Q: The target is a DUF5133 domain-containing protein: MIIPAEKELRSVLARFAQARIEHDVCPTGLTSRTLEDTTYTLCVMTGARTAEEALRTADALLEQYADRTSVSREDEALAA

The starting nanobody, numbered sequentially, is: EVQLLESGGGEVQPGGSLRLSCAASGFEISEDIMSWYRQAPGKQREWVSEILFRRSKYYAESVKGRFTISRDNAKNTLYLQMSSLRAEDTAVYYCAKFSFAMPFSGGDHWGQGTLVTVKP

A: All structures and binding outcomes here are computed predictions, not laboratory measurements.

Q: How does the binder fare with E50R/K57R/Y59L?

A: Predicted binding is reduced, so the starting design remains the reference. In CDR2, Glu50 forms a salt bridge with target Arg20, whereas Arg50 only grazes it, and position 57 loses its backbone hydrogen bond to target Arg10. The pose also shifts. Charge reversal plausibly contributes, though three substitutions share the result.

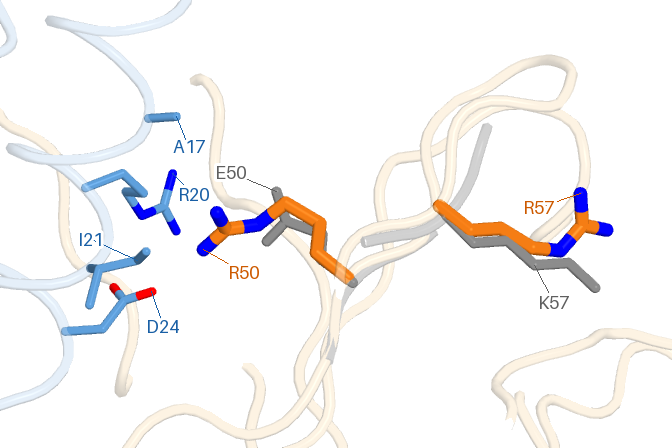
E50R/K57R near target Ala17, Arg20, Ile21 and Asp24, with the old binder overlaid on the new pose (old side chains gray, new orange, target blue). The close-ups each come from a single predicted structure, whose polar contacts are dashed; a bond that most other predictions lack is treated as absent in the text.

Q: What about F53I/Y58F/F104G?

A: Predicted binding is essentially unchanged, and the reference stays. Position 53 trades packing against target Leu55 and Arg56 for a backbone hydrogen bond to Asp59, while Gly104 hardly reaches target Leu35. Phe58 covers target Leu13 and Ala14 as tyrosine does, suggesting the hydroxyl is dispensable.

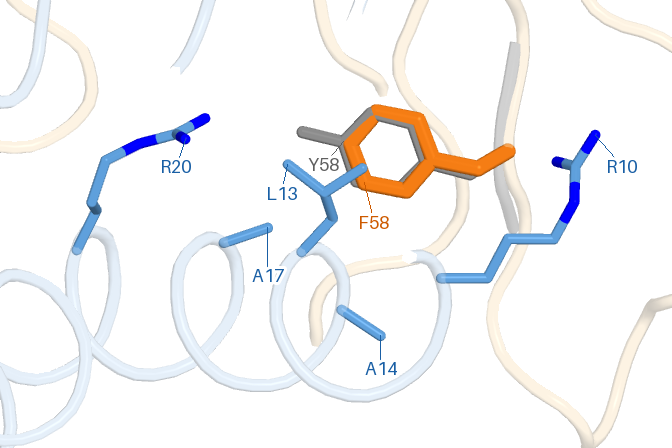
Y58F beside target Leu13 and Ala14.

Q: And D32S/I33Y/L52Y?

A: This candidate is a far poorer predicted binder, with no reliable pose. In the reference, Ile33 rests against target Leu55 and Leu52 against target Asp59. Two larger rings might crowd that helix, but this is conjecture.

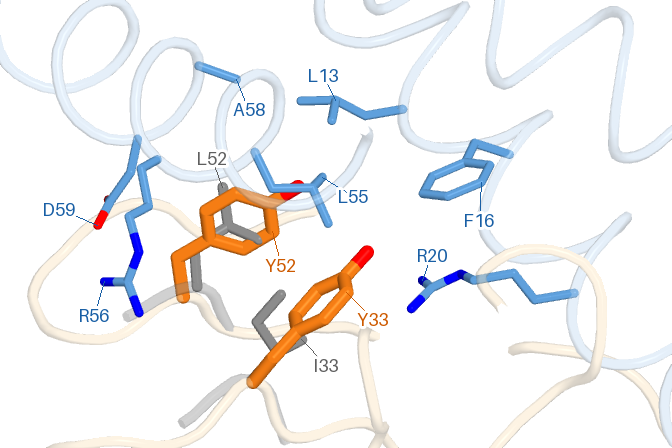
I33Y/L52Y overlaid on the reference pose, near target Leu55 and Asp59.

Q: What does F100G/P103A do in CDR3?

A: It is predicted to weaken binding. The pose is uncertain, but glycine removes the ring that lies against target Ala51, Glu52 and Leu55, probably a costly loss. The reference's Pro103 has no consistent contact.

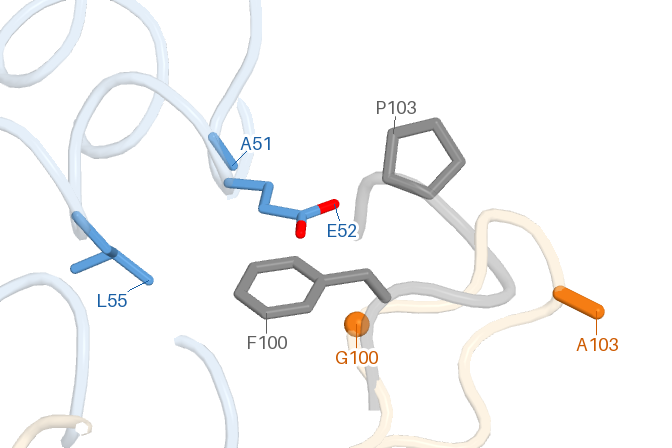
F100G/P103A overlaid on the reference pose, near target Ala51, Glu52 and Leu55.

Q: How does L52Y/F100V/S105G compare?

A: It is a poorer predicted binder and cannot be placed confidently. Valine keeps position 100 hydrophobic but may be too short to replace phenylalanine; Tyr52 could equally be responsible.

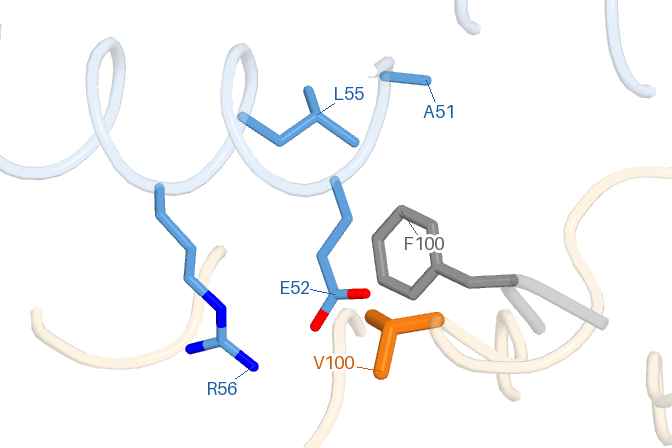
F100V overlaid on the reference pose, near target Ala51, Glu52 and Leu55.

Q: And L52Y/F104Q?

A: Predicted binding is reduced, again without a dependable pose. The substitutions alter residues touching target Asp59 and Leu35, respectively. All three candidates containing Tyr52 fare worse, which casts suspicion on its bulk without isolating it.

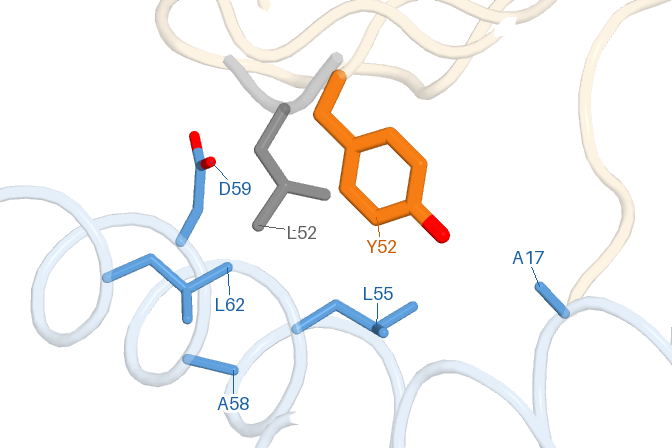
L52Y near target Leu55, Ala58 and Asp59.

Q: What happens with F53R/S56A/F104S?

A: It is predicted to impair binding severely, and no trustworthy pose emerges. The reference's Ser56 hydrogen-bonds to target Asp59, and Phe53 leans on target Leu55 and Arg56. Removing the hydroxyl and putting a positive charge beside that arginine could both hurt.

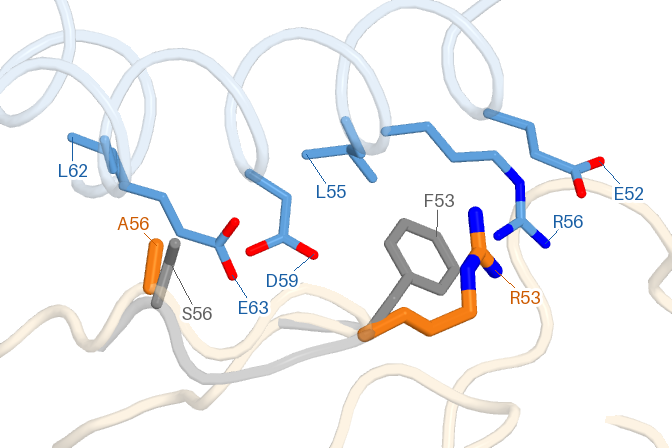
F53R/S56A overlaid on the reference pose, near target Leu55, Arg56 and Asp59.

Q: What about L52H/R55Y/F104H?

A: Predicted binding is about the same, so nothing carries forward. Tyr55 gains packing against target Leu62 and Glu63 and a backbone hydrogen bond to Asp59. The histidines, however, only brush target Asp59 and Leu35, so gains and losses may cancel.

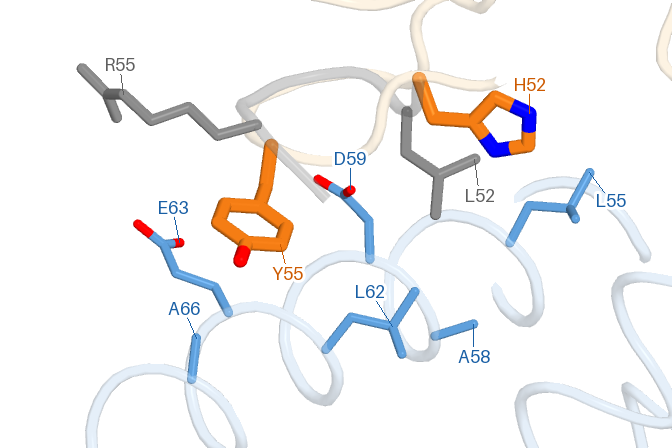
L52H/R55Y near target Asp59, Leu62 and Glu63.

Q: And F53K/Y58N/F104G?

A: This is a poorer predicted binder. It removes three aromatic rings that meet target Leu55, Leu13 and Leu35, respectively. Lost hydrophobic packing is a reasonable guess, but the pose is too uncertain to tell.

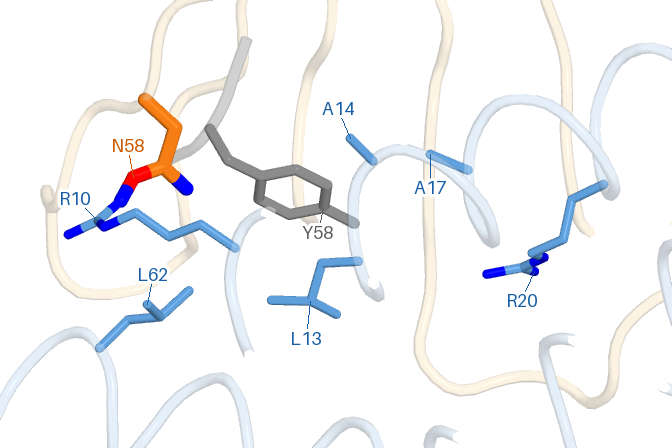
Y58N near target Arg10, Leu13 and Ala14.

Q: How does I33Y/K57T/Y58N fare?

A: It is predicted to improve binding and becomes the reference. Tyr33 retains contact with target Leu55, and Thr57 keeps the backbone hydrogen bond to target Arg10. Asn58 exchanges packing on target Leu13 and Ala14 for hydrogen bonds to Arg10's side chain and backbone, a role suited to an amide that both donates and accepts.

Elsewhere, binder Asp108 replaces Glu50 as the salt-bridge partner of target Arg20. No single substitution earns the credit, and since I33Y and Y58N also occur in poorer candidates, their company seems to matter.

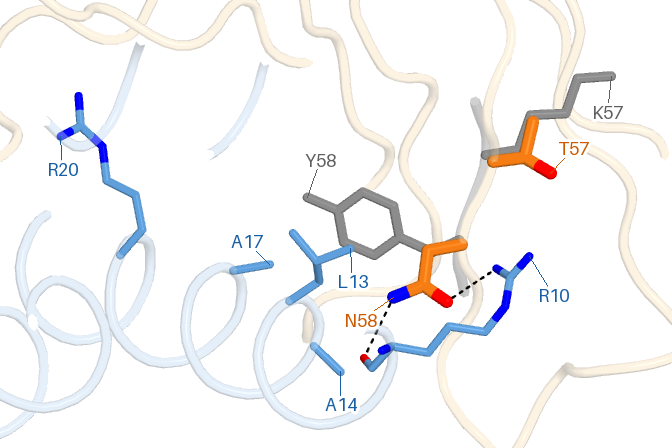
K57T/Y58N near target Arg10, Leu13 and Ala14.

Q: What does F53M/R54K/F98Y do?

A: It leaves predicted binding roughly level, and the reference stands. Met53 preserves packing against target Leu55 and Arg56, as Tyr98 does against target Phe16 and Arg20. Lys54 loses the salt bridge to target Glu63 but keeps its backbone hydrogen bond to Asp59, so that bridge may be dispensable.

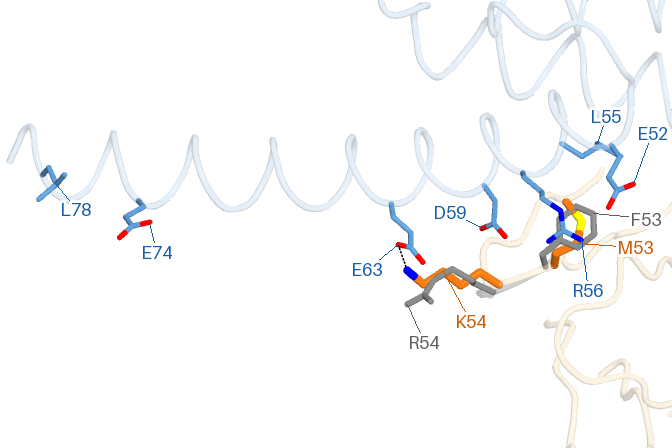
F53M/R54K near target Leu55, Arg56, Asp59 and Glu63.

Q: And R54I/S56D/N58V?

A: Predicted binding is sharply reduced. Where Ser56 hydrogen-bonds to target Asp59, Asp56 brings a like charge close, probably causing repulsion despite a new salt bridge to target Arg10. Val58 also forfeits the hydrogen bonds to that arginine, and Ile54 the bridge to target Glu63.

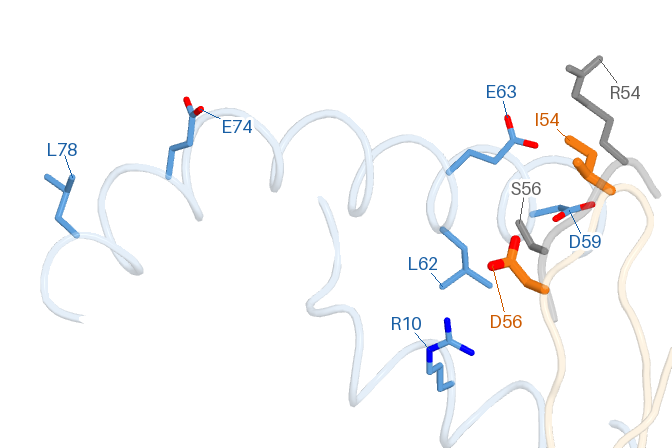
R54I/S56D near target Arg10, Asp59 and Glu63.

Q: What about E50L/S105F?

A: It is predicted to weaken binding. Position 50 only skims target Leu13 and Ala17 either way, while position 105 moves from target Asp24 to Arg20 and Leu35. These contacts do not explain the decline.

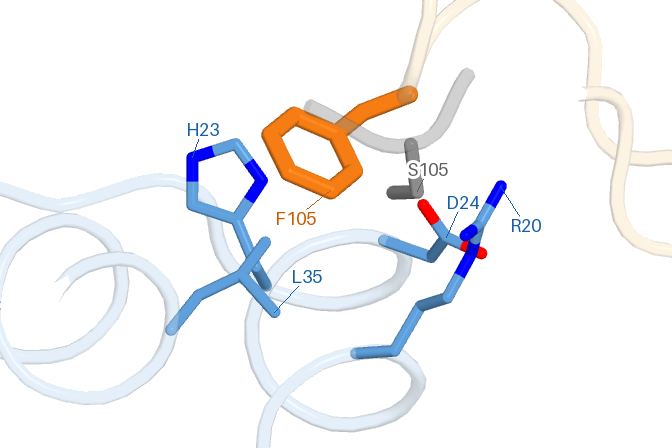
S105F near target Arg20, Asp24 and Leu35.

Q: How does S105G/D108Y compare?

A: It is predicted to strengthen binding greatly and becomes the reference. Asp108 bridges to target Arg20 but sits near the like charge of target Asp24. Tyr108 instead lies across target Arg20, Ile21 and Asp24, hydrogen-bonding to the arginine and the isoleucine's backbone. A neutral, polar ring plausibly relieves repulsion while burying more surface.

Binder Tyr33 also gains a hydrogen bond to target Arg20. Gly105 loses contact with target Asp24 but might help the loop adjust, so the two effects cannot be separated.

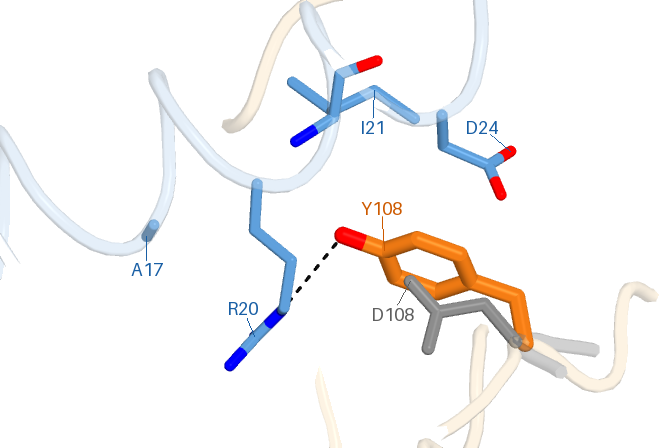
D108Y near target Arg20, Ile21 and Asp24.

Q: What happens with F53K/P103G?

A: This candidate is a much poorer predicted binder. Lys53 gives up packing on target Leu55 and Arg56 and puts a positive charge near the latter. Gly103 loses proline's contact with target Thr50 and its backbone hydrogen bond to Ala51, perhaps because the loop loosens.

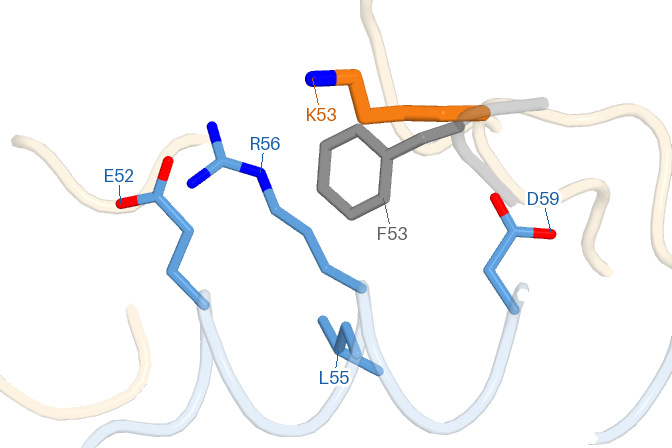
F53K near target Leu55, Arg56 and Asp59.

Q: And M102S/Y108T?

A: Predicted binding is reduced. Ser102 loses methionine's contact with target Thr50. Thr108 hydrogen-bonds to target Asp24 but lacks tyrosine's broad packing, so both replacements may simply be too small.

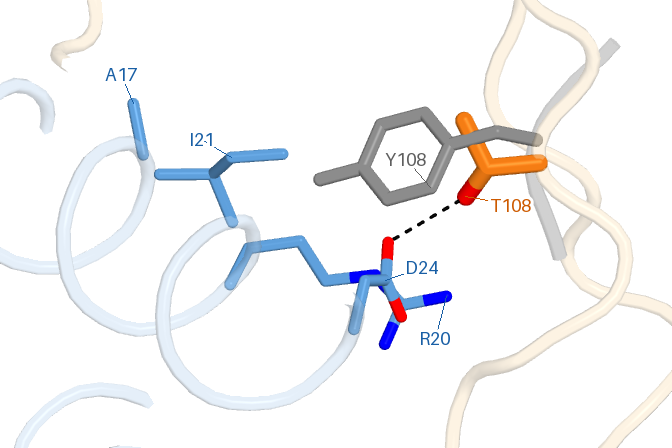
Y108T near target Arg20, Ile21 and Asp24.

Q: Which design comes out best overall?

A: The one carrying I33Y/K57T/Y58N/S105G/D108Y, a far better predicted binder than the start: EVQLLESGGGEVQPGGSLRLSCAASGFEISEDYMSWYRQAPGKQREWVSEILFRRSTNYAESVKGRFTISRDNAKNTLYLQMSSLRAEDTAVYYCAKFSFAMPFGGGYHWGQGTLVTVKP

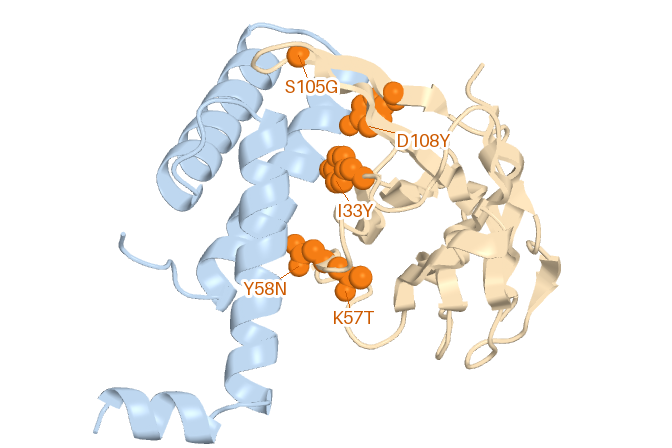
The final complex, target pale blue and binder pale orange, with side chains that differ from the start as orange spheres.

Q: What does this target want from a binder?

A: The predictions favor polar aromatics around target Arg20, supplied by binder Tyr33 and Tyr108, and a hydrogen-bonding partner such as Asn58 for target Arg10. They favor a small hydroxyl at binder position 56 facing target Asp59, and hydrophobic side chains against target Leu55: phenylalanine or methionine at 53 and phenylalanine at 100. Binder Met102 and Pro103 cover target Thr50, while framework residues Tyr37, Trp47 and Trp110 line the target helix from Ala14 to Ile21.

They disfavor positive charge at binder positions 50 and 53, negative charge at 56 and probably 108, tyrosine at 52, and trimming the side chains at 100, 102, 103 or 108. Because every candidate combines substitutions, each preference remains an inference.